Biochemist: The target is a DUF2513 domain-containing protein from Photorhabdus: MSTTNIEKFNEIVGIIFGKLYESFPLKIDLLSIEIIGEPLQYSDGTYSDELCTTVEDHRFFLDTVDWLMTNGYLAGTMSSAGCHRAVFIGLG

The starting nanobody, numbered sequentially along its chain, is: QVQLVESGGGLVQAGGSLRLSCAASGSSIRGYAMGWYRQAPGKQRELVAVINILGSTNYADSVEGRSTISSDNAKNTVYLQLSSLKPEDTAVYYCNARRNYRRPGGGRANYWGQGTQVTVSS

Predicted complex (target, then binder):
């Protein structure tokens, strides 16, 4: 089965908005490891099968959060781990 | 709470195929990594296939090339297609739903079905 980019984007956005809605107006961290899990395979061949998260999935998560910030949906500070101190922009 | 019910197991001849289904109820499987595991008598439960929330899949070496995991969110169901079945595929197959993040009204989750027996005769 092939999952489109927009399907992946929608899944991640749904999770993020649910978390931000529940926490609003408190700032929370949106970390890849907590939302989609760690990469399941490392360059040395070690493997965790719990969430099957790839490096590509991690990068897609970061790009999705960055898009949300750039397009005015949420505020926060990006790092390689995710978005720190995230909160909705303009719920008014 | 997610409840998982496996079906589609049974007795099949070597070289045959089966499609296992895992019907979920109580909540949408959307947002869960869905997996199939199996356990033969006297052996540890082992991964067969997993599909994560972003659609990435992984397969155990023993079934790679002859198995396909897929999900149908509209039917709230996950499938495992097994082909070129071998006697060593004989096991109880378990469906698993796993979530590492906290959802509104809930937390992290790890649910298992009751299992469905697959028996492959030579």
């Amino acid at each position: 089965m092939s999952t489109t980019n927009i399907e992946k984007f929608n899944e991640i956005v749904g999770i993020i908005f649910g978390k931000l809605y529940e926490s609003f107006p408190l700032k929370i961290d949106l970390l890849s490891i907590e939302i989609i899990g760690e990469p399941l395979q490392y360059s040395d061949g070690t493997y965790s099968d719990e969430l099957c998260t790839t490096v590509e999935d991690h990068r897609f998560f970061l790009d999705t959060v960055d898009w949300l910030m750039t397009n005015g949906y949420l505020a926060g500070t990006m790092s390689s781990a995710g978005c720190h101190r995230a909160v909705f922009i303009g719920l008014g | 709470q997610v409840q998982l019910v496996e079906s589609g197991g049974g007795l099949v001849q070597a070289g045959g195929s089966l499609r296992l289904s895992c019907a979920a109820s109580g909540s949408s499987i959307r947002g869960y990594a869905m997996g199939w595991y199996r356990q033969a008598p006297g052996k540890q439960r082992e991964l067969v296939a997993v599909i994560n929330i972003l659609g990435s899949t992984n397969y155990a070496d023993s079934v790679e090339g002859r198995s396909t995991i897929s999900s149908d969110n509209a039917k709230n169901t996950v499938y495992l297609q097994l082909s070129s079945l071998k006697p060593e595929d004989t096991a109880v197959y378990y469906c698993n739903a796993r979530r590492n993040y906290r959802r509104p009204g809930g937390g992290r989750a790890n649910y298992w079905g009751q299992g469905t027996q697959v028996t492959v005769s030579s």

Structural biologist: All structures and binding effects here are predictions from modelled interfaces, not measurements.

Biochemist: What does I to W at position 53, in CDR2, do?

Structural biologist: It is predicted to diminish binding. I53 rests against the target's E11, whereas the W version finds no reliable placement, perhaps because the indole is too bulky. The starting sequence remains the working design.

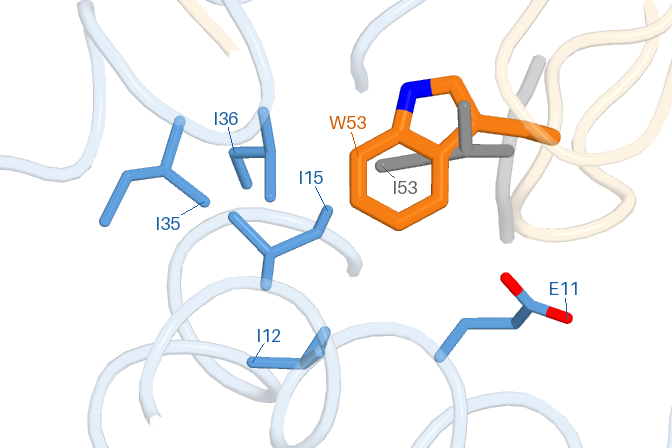
I to W at position 53 near target E11, I15 and I36, with the old side chain gray, the new one orange and target residues blue. Here and below, any dashes link polar atoms that lie close in one sampled model; the text goes by what most predictions agree on, which may be fewer bonds.

Biochemist: And S to I at position 56, in the same loop?

Structural biologist: Predicted binding is greatly diminished. S56 hydrogen bonds to the target's D57, which a hydrocarbon side chain cannot do, and the modelled docking becomes uncertain. S stays.

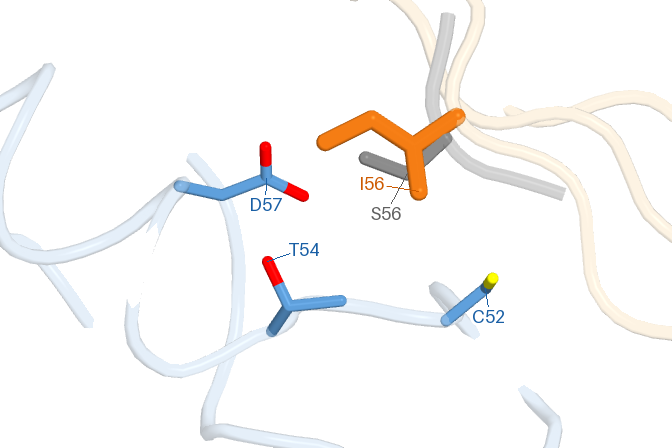
S to I at position 56, overlaid on the earlier pose, near target C52, T54 and D57.

Biochemist: What about R to K at position 102, in CDR3?

Structural biologist: Binding is predicted to be essentially unchanged. Both side chains are positive and only graze the target's K19, so R stays.

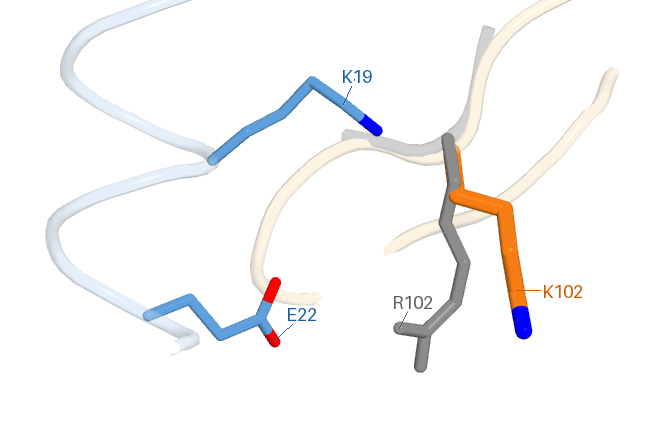
R to K at position 102 near target K19 and E22.

Biochemist: Take A to T at position 33, I to L at 53 and N to H at 58 together.

Structural biologist: They are predicted to boost binding, giving a new working design. In CDR1, T33 keeps alanine's contact with target L51 and adds a hydrogen bond to its backbone. L53 trades target E11 for I36, a more natural hydrophobic partner. H58 still lies against target Y47 but loses asparagine's hydrogen bond to it and its contact with target C52. No single substitution can take the credit.

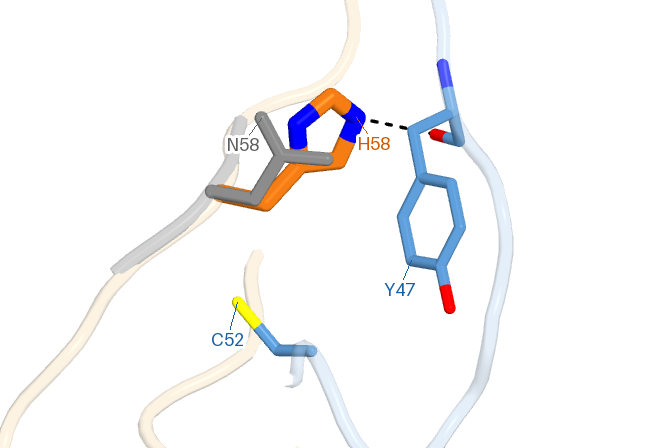
N to H at position 58 near target Y47 and C52.

Biochemist: How about R to E at position 98 with Y to M at 101, both in CDR3?

Structural biologist: The pair is predicted to diminish binding and is dropped. E98 still touches target L51, but the salt bridge to target E50 is gone, and like charges may repel. M101 loses tyrosine's packing on target I15 and its backbone hydrogen bond with target E34. Either loss could matter.

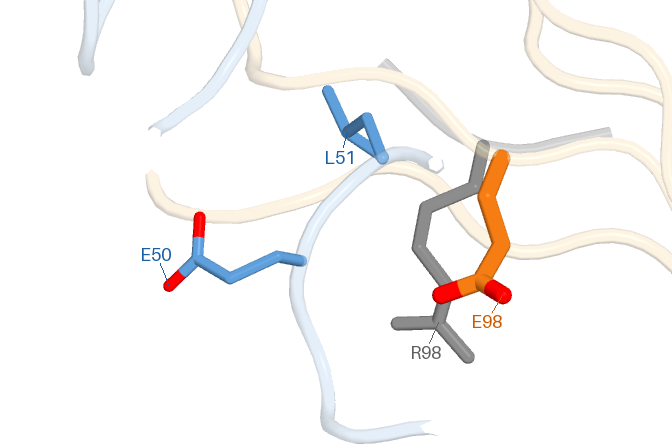
R to E at position 98 near target E50 and L51.

Biochemist: And R to K at position 98 with R to P at 99?

Structural biologist: This design is predicted to boost binding and becomes the working design. K98 remains against target E50, though without arginine's salt bridge or L51 contact. Neither residue at 99 steadily touches the target, but proline may stiffen the loop. The binder's N100 gains a hydrogen bond to the target's I35 backbone and packs against G37, while its Y101 settles on target E34. Binder residues G31, T33 and N52 each lose a hydrogen bond, so the contacts leave the net gain unclear.

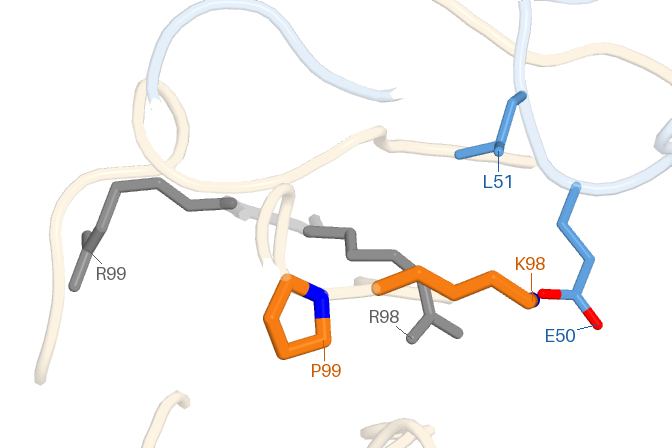
R to K at position 98 and R to P at 99 near target E50 and L51.

Biochemist: What happens with R to Y at position 102?

Structural biologist: It is predicted to diminish binding sharply, so R stays. Arginine now brushes target E38, while tyrosine lies against target E34 in a shifted pose. The binder's Y101 loses E34, and its N100 loses target G37. The ring may displace its neighbours, and positive charge may suit this acidic patch better.

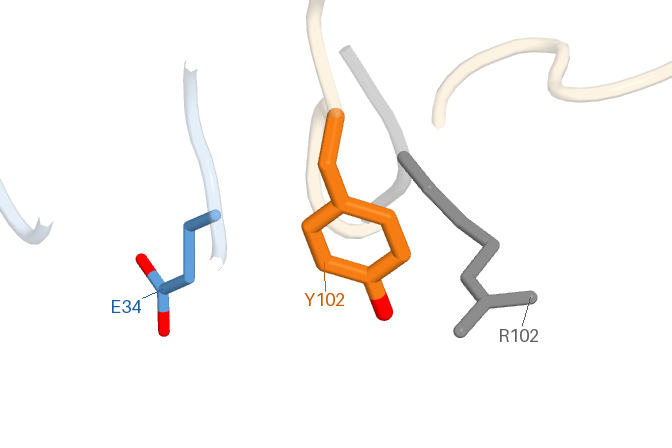
R to Y at position 102 near target E34, with the old binder overlaid on the new pose.

Biochemist: What about N to H at position 52, in CDR2, with Y to N at 101?

Structural biologist: Together they greatly diminish predicted binding and are not kept. N52 sits against target C52 and hydrogen bonds to target T53 and D57; histidine only rests on target T54. N101 hardly reaches target E34, where tyrosine packs. The binder shifts, losing contacts with target E50, L51 and C52, though the two effects cannot be separated.

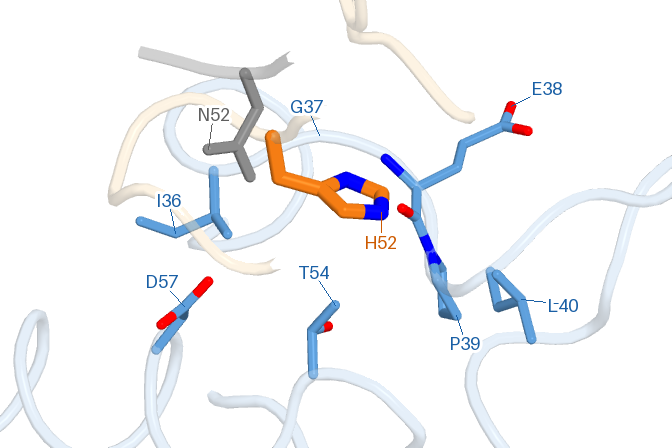
N to H at position 52 near target I36, T54 and D57.

Biochemist: And R to S at position 30, in CDR1?

Structural biologist: That is predicted to diminish binding substantially. R30 packs against target E11 and forms a salt bridge with it. Serine still hydrogen bonds to E11, but the pose moves, suggesting that arginine's reach and charge matter. R stays.

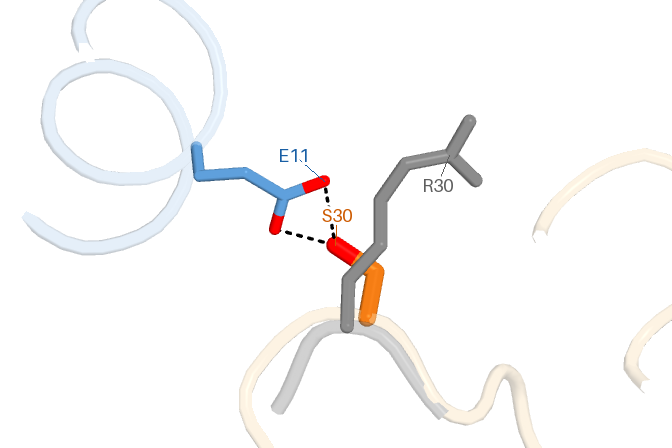
R to S at position 30 near target E11, with the old binder overlaid on the new pose.

Biochemist: Suppose we combine R to Y at position 30, T to L at 33 and N to L at 52.

Structural biologist: Predicted binding is strongly diminished, so none carries forward. No dependable pose emerges. L33 replaces a threonine resting on target L51, while Y30 cannot form the salt bridge to target E11, nor L52 the side-chain hydrogen bonds to target T53 and D57. Those polar losses are plausible causes.

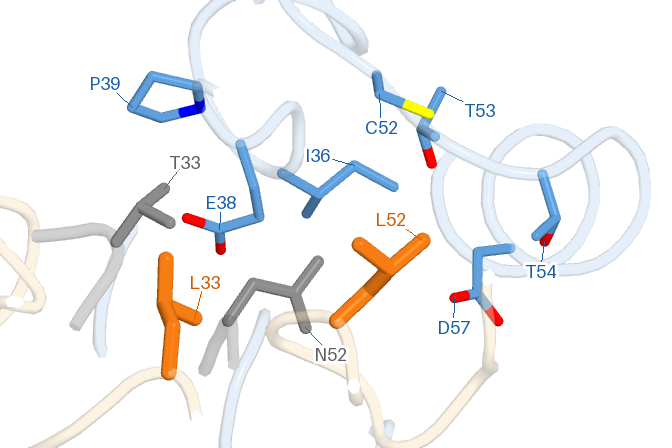
N to L at position 52 and T to L at 33 near target C52, T53 and D57.

Biochemist: What of R to F at position 30, S to I at 56 and Y to N at 101?

Structural biologist: These are predicted to diminish binding severely and are discarded. The docking is uncertain. They remove the charge facing target E11, the hydroxyl facing D57 and the ring against E34. The substitution at 56 already has a large effect alone in the starting design.

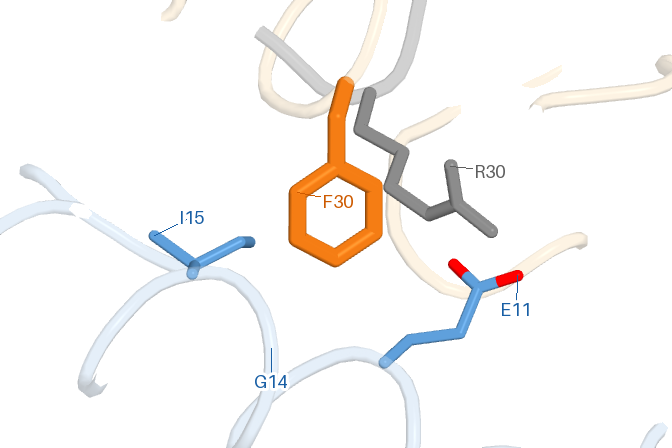
R to F at position 30 near target E11, G14 and I15.

Biochemist: How does H to F at position 58 fare?

Structural biologist: Predicted binding holds about level. In the working design, H58 lies against target L40, and phenylalanine does likewise, so either ring seems adequate. H stays.

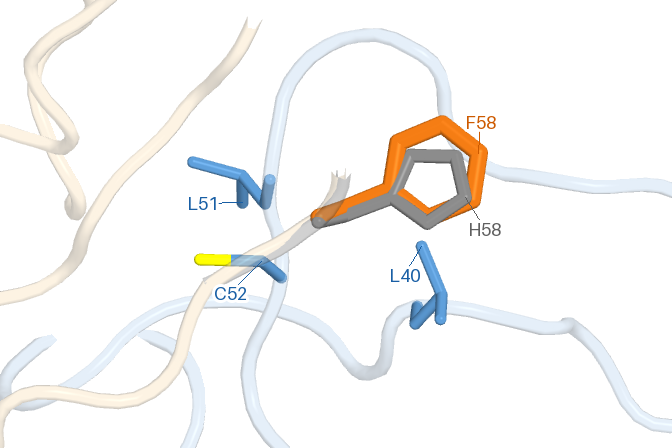
H to F at position 58 near target L40, L51 and C52.

Biochemist: And S to L at position 56?

Structural biologist: It is predicted to diminish binding greatly, with no trustworthy pose. Like isoleucine, leucine adds bulk and cannot hydrogen bond to target D57. The site appears to need something small and polar, so S stays.

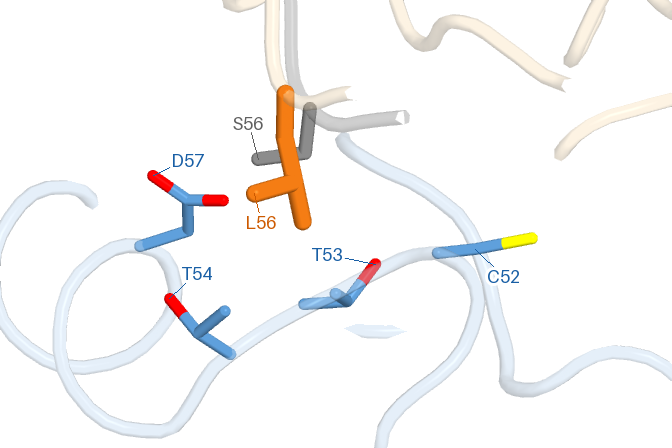
S to L at position 56 near target C52, T54 and D57.

Biochemist: What does T to F at position 33 do?

Structural biologist: It is predicted to boost binding and enters the working design. Threonine touches only target L51, whereas the ring spreads across target G37, E38, L51, C52 and T53, probably filling underused space along that loop. The binder's V50 and framework Y37 also gain contact with target E50, and its H58 with target D49.

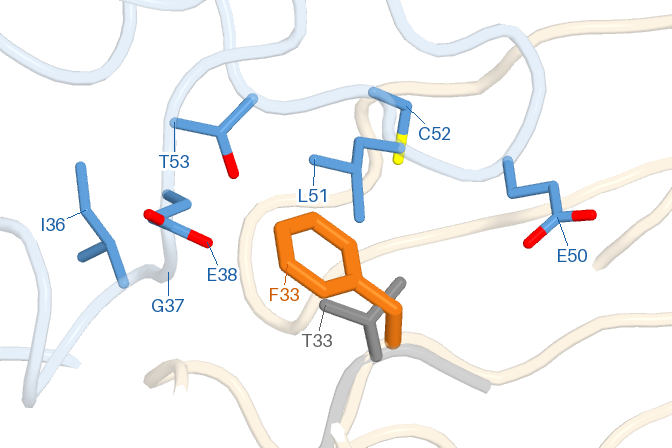
T to F at position 33 near target G37, E38, L51, C52 and T53.

Biochemist: Now F to Y at position 33, N to K at 52 and Y to W at 101?

Structural biologist: The combination heavily diminishes predicted binding and is set aside. With no reliable pose, the cause is uncertain. Y33 adds a hydroxyl to a closely surrounded ring, K52 may be too long to reproduce asparagine's bonds to target T53 and D57, and W101 enlarges a residue that only skims target I33.

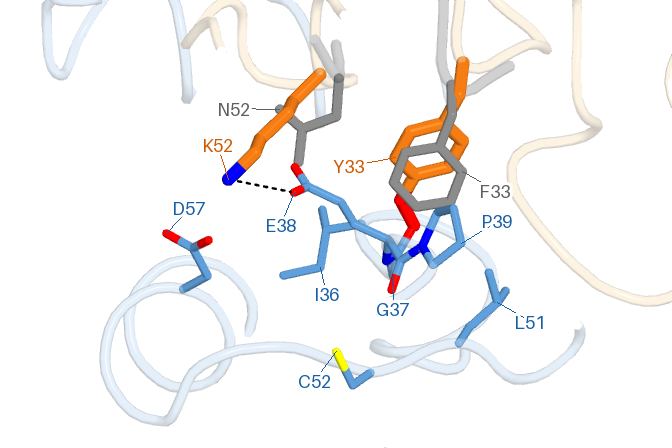
F to Y at position 33 and N to K at 52 near target G37, L51, C52 and D57.

Biochemist: And Y to R at position 101 alone?

Structural biologist: This is predicted to diminish binding, so Y stays. Tyrosine's contact with target I33 is faint, and arginine has no lasting one. However, the binder's N100 swaps its hydrogen bond to the target's I35 backbone for bonds to I33 and E34, and its F33 loses target G37. Y101 may help by positioning its loop.

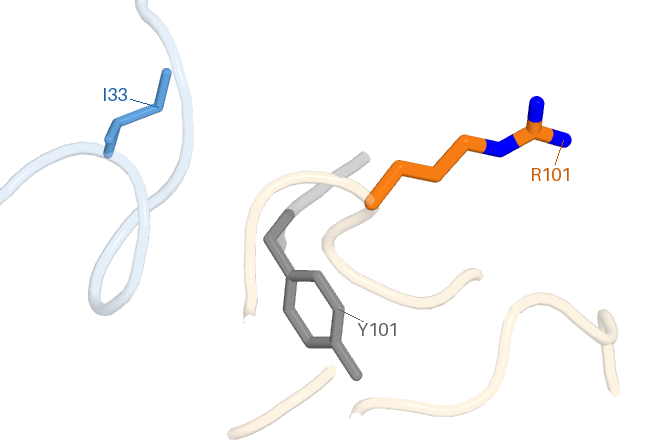
Y to R at position 101 near target I33.

Biochemist: What about L to M at position 54, in CDR2?

Structural biologist: Predicted binding is diminished, and L is retained. Both side chains nestle among target K8, I12, I36 and D57. Methionine also reaches target F60, but the backbone hydrogen bond to target T3 disappears. Leucine's branched, less flexible shape may fit better.

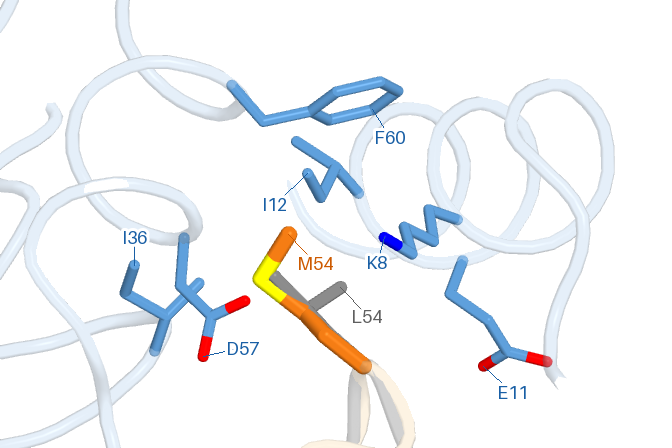
L to M at position 54 near target K8, I12, I36, D57 and F60.

Biochemist: And N to F at position 52?

Structural biologist: That is predicted to diminish binding markedly, leaving the docking unresolved. The ring cannot replace asparagine's hydrogen bonds to target T53 and D57, and it may crowd target C52. N stays.

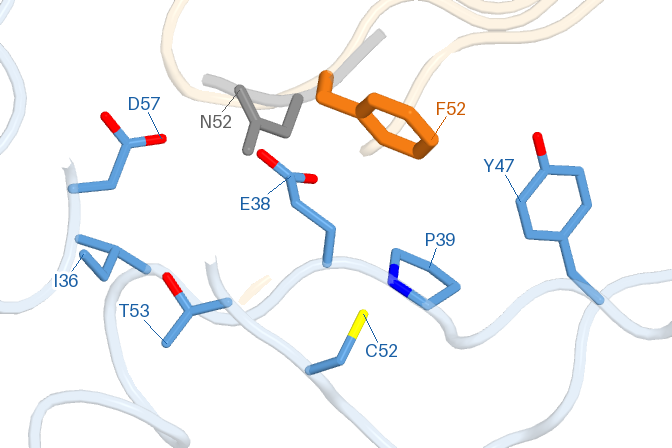
N to F at position 52 near target C52, T53 and D57.

Biochemist: What about R to S at position 30 with K to M at 98?

Structural biologist: The pair is predicted to diminish binding drastically and is not kept. In the working design, R30 forms a salt bridge with target E11, and K98 now forms one with target E50. Both charges go, and no convincing pose remains. S30 has a large effect alone, so methionine's share is unknown.

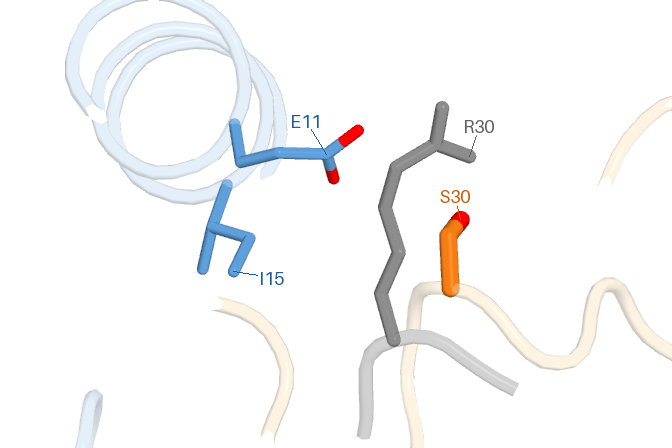
R to S at position 30 near target E11 and I15.

Biochemist: Which design is best overall?

Structural biologist: The one carrying A to F at position 33, I to L at 53, N to H at 58, R to K at 98 and R to P at 99. Together these are predicted to boost binding greatly over the start, with a confidently modelled interface.

Its sequence is: QVQLVESGGGLVQAGGSLRLSCAASGSSIRGYFMGWYRQAPGKQRELVAVINLLGSTHYADSVEGRSTISSDNAKNTVYLQLSSLKPEDTAVYYCNAKPNYRRPGGGRANYWGQGTQVTVSS

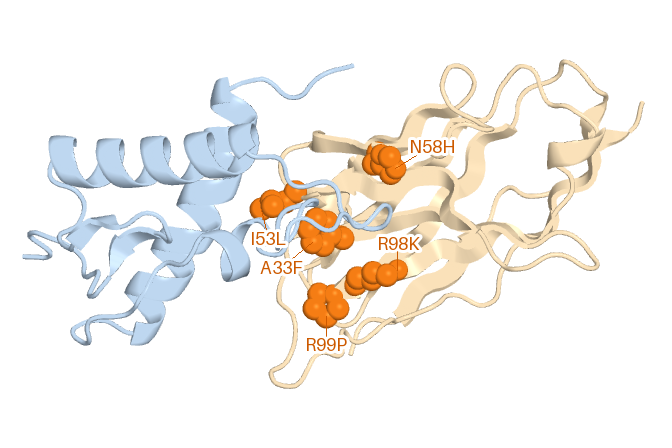
The final complex, with the target pale blue, the binder pale orange and side chains that differ from the start as orange spheres.

Biochemist: So what does this target want from a binder?

Structural biologist: The predictions favor positive side chains facing its acidic surface: binder R30 at target E11, K98 at E50, and R102 and R108 at E38. They favor phenylalanine at binder position 33 against the target's loop around L51, and leucines at 53 and 54 by target I36. Small polar side chains at 52 and 56 supply hydrogen bonds to target D57, while binder N100 holds the target's backbone, perhaps helped by Y101. Position 58 accepts histidine or phenylalanine.

They argue against bulky or hydrophobic replacements at 52 and 56, losing the charge at 30, tryptophan at 53, methionine at 54, arginine at 101 and tyrosine at 102.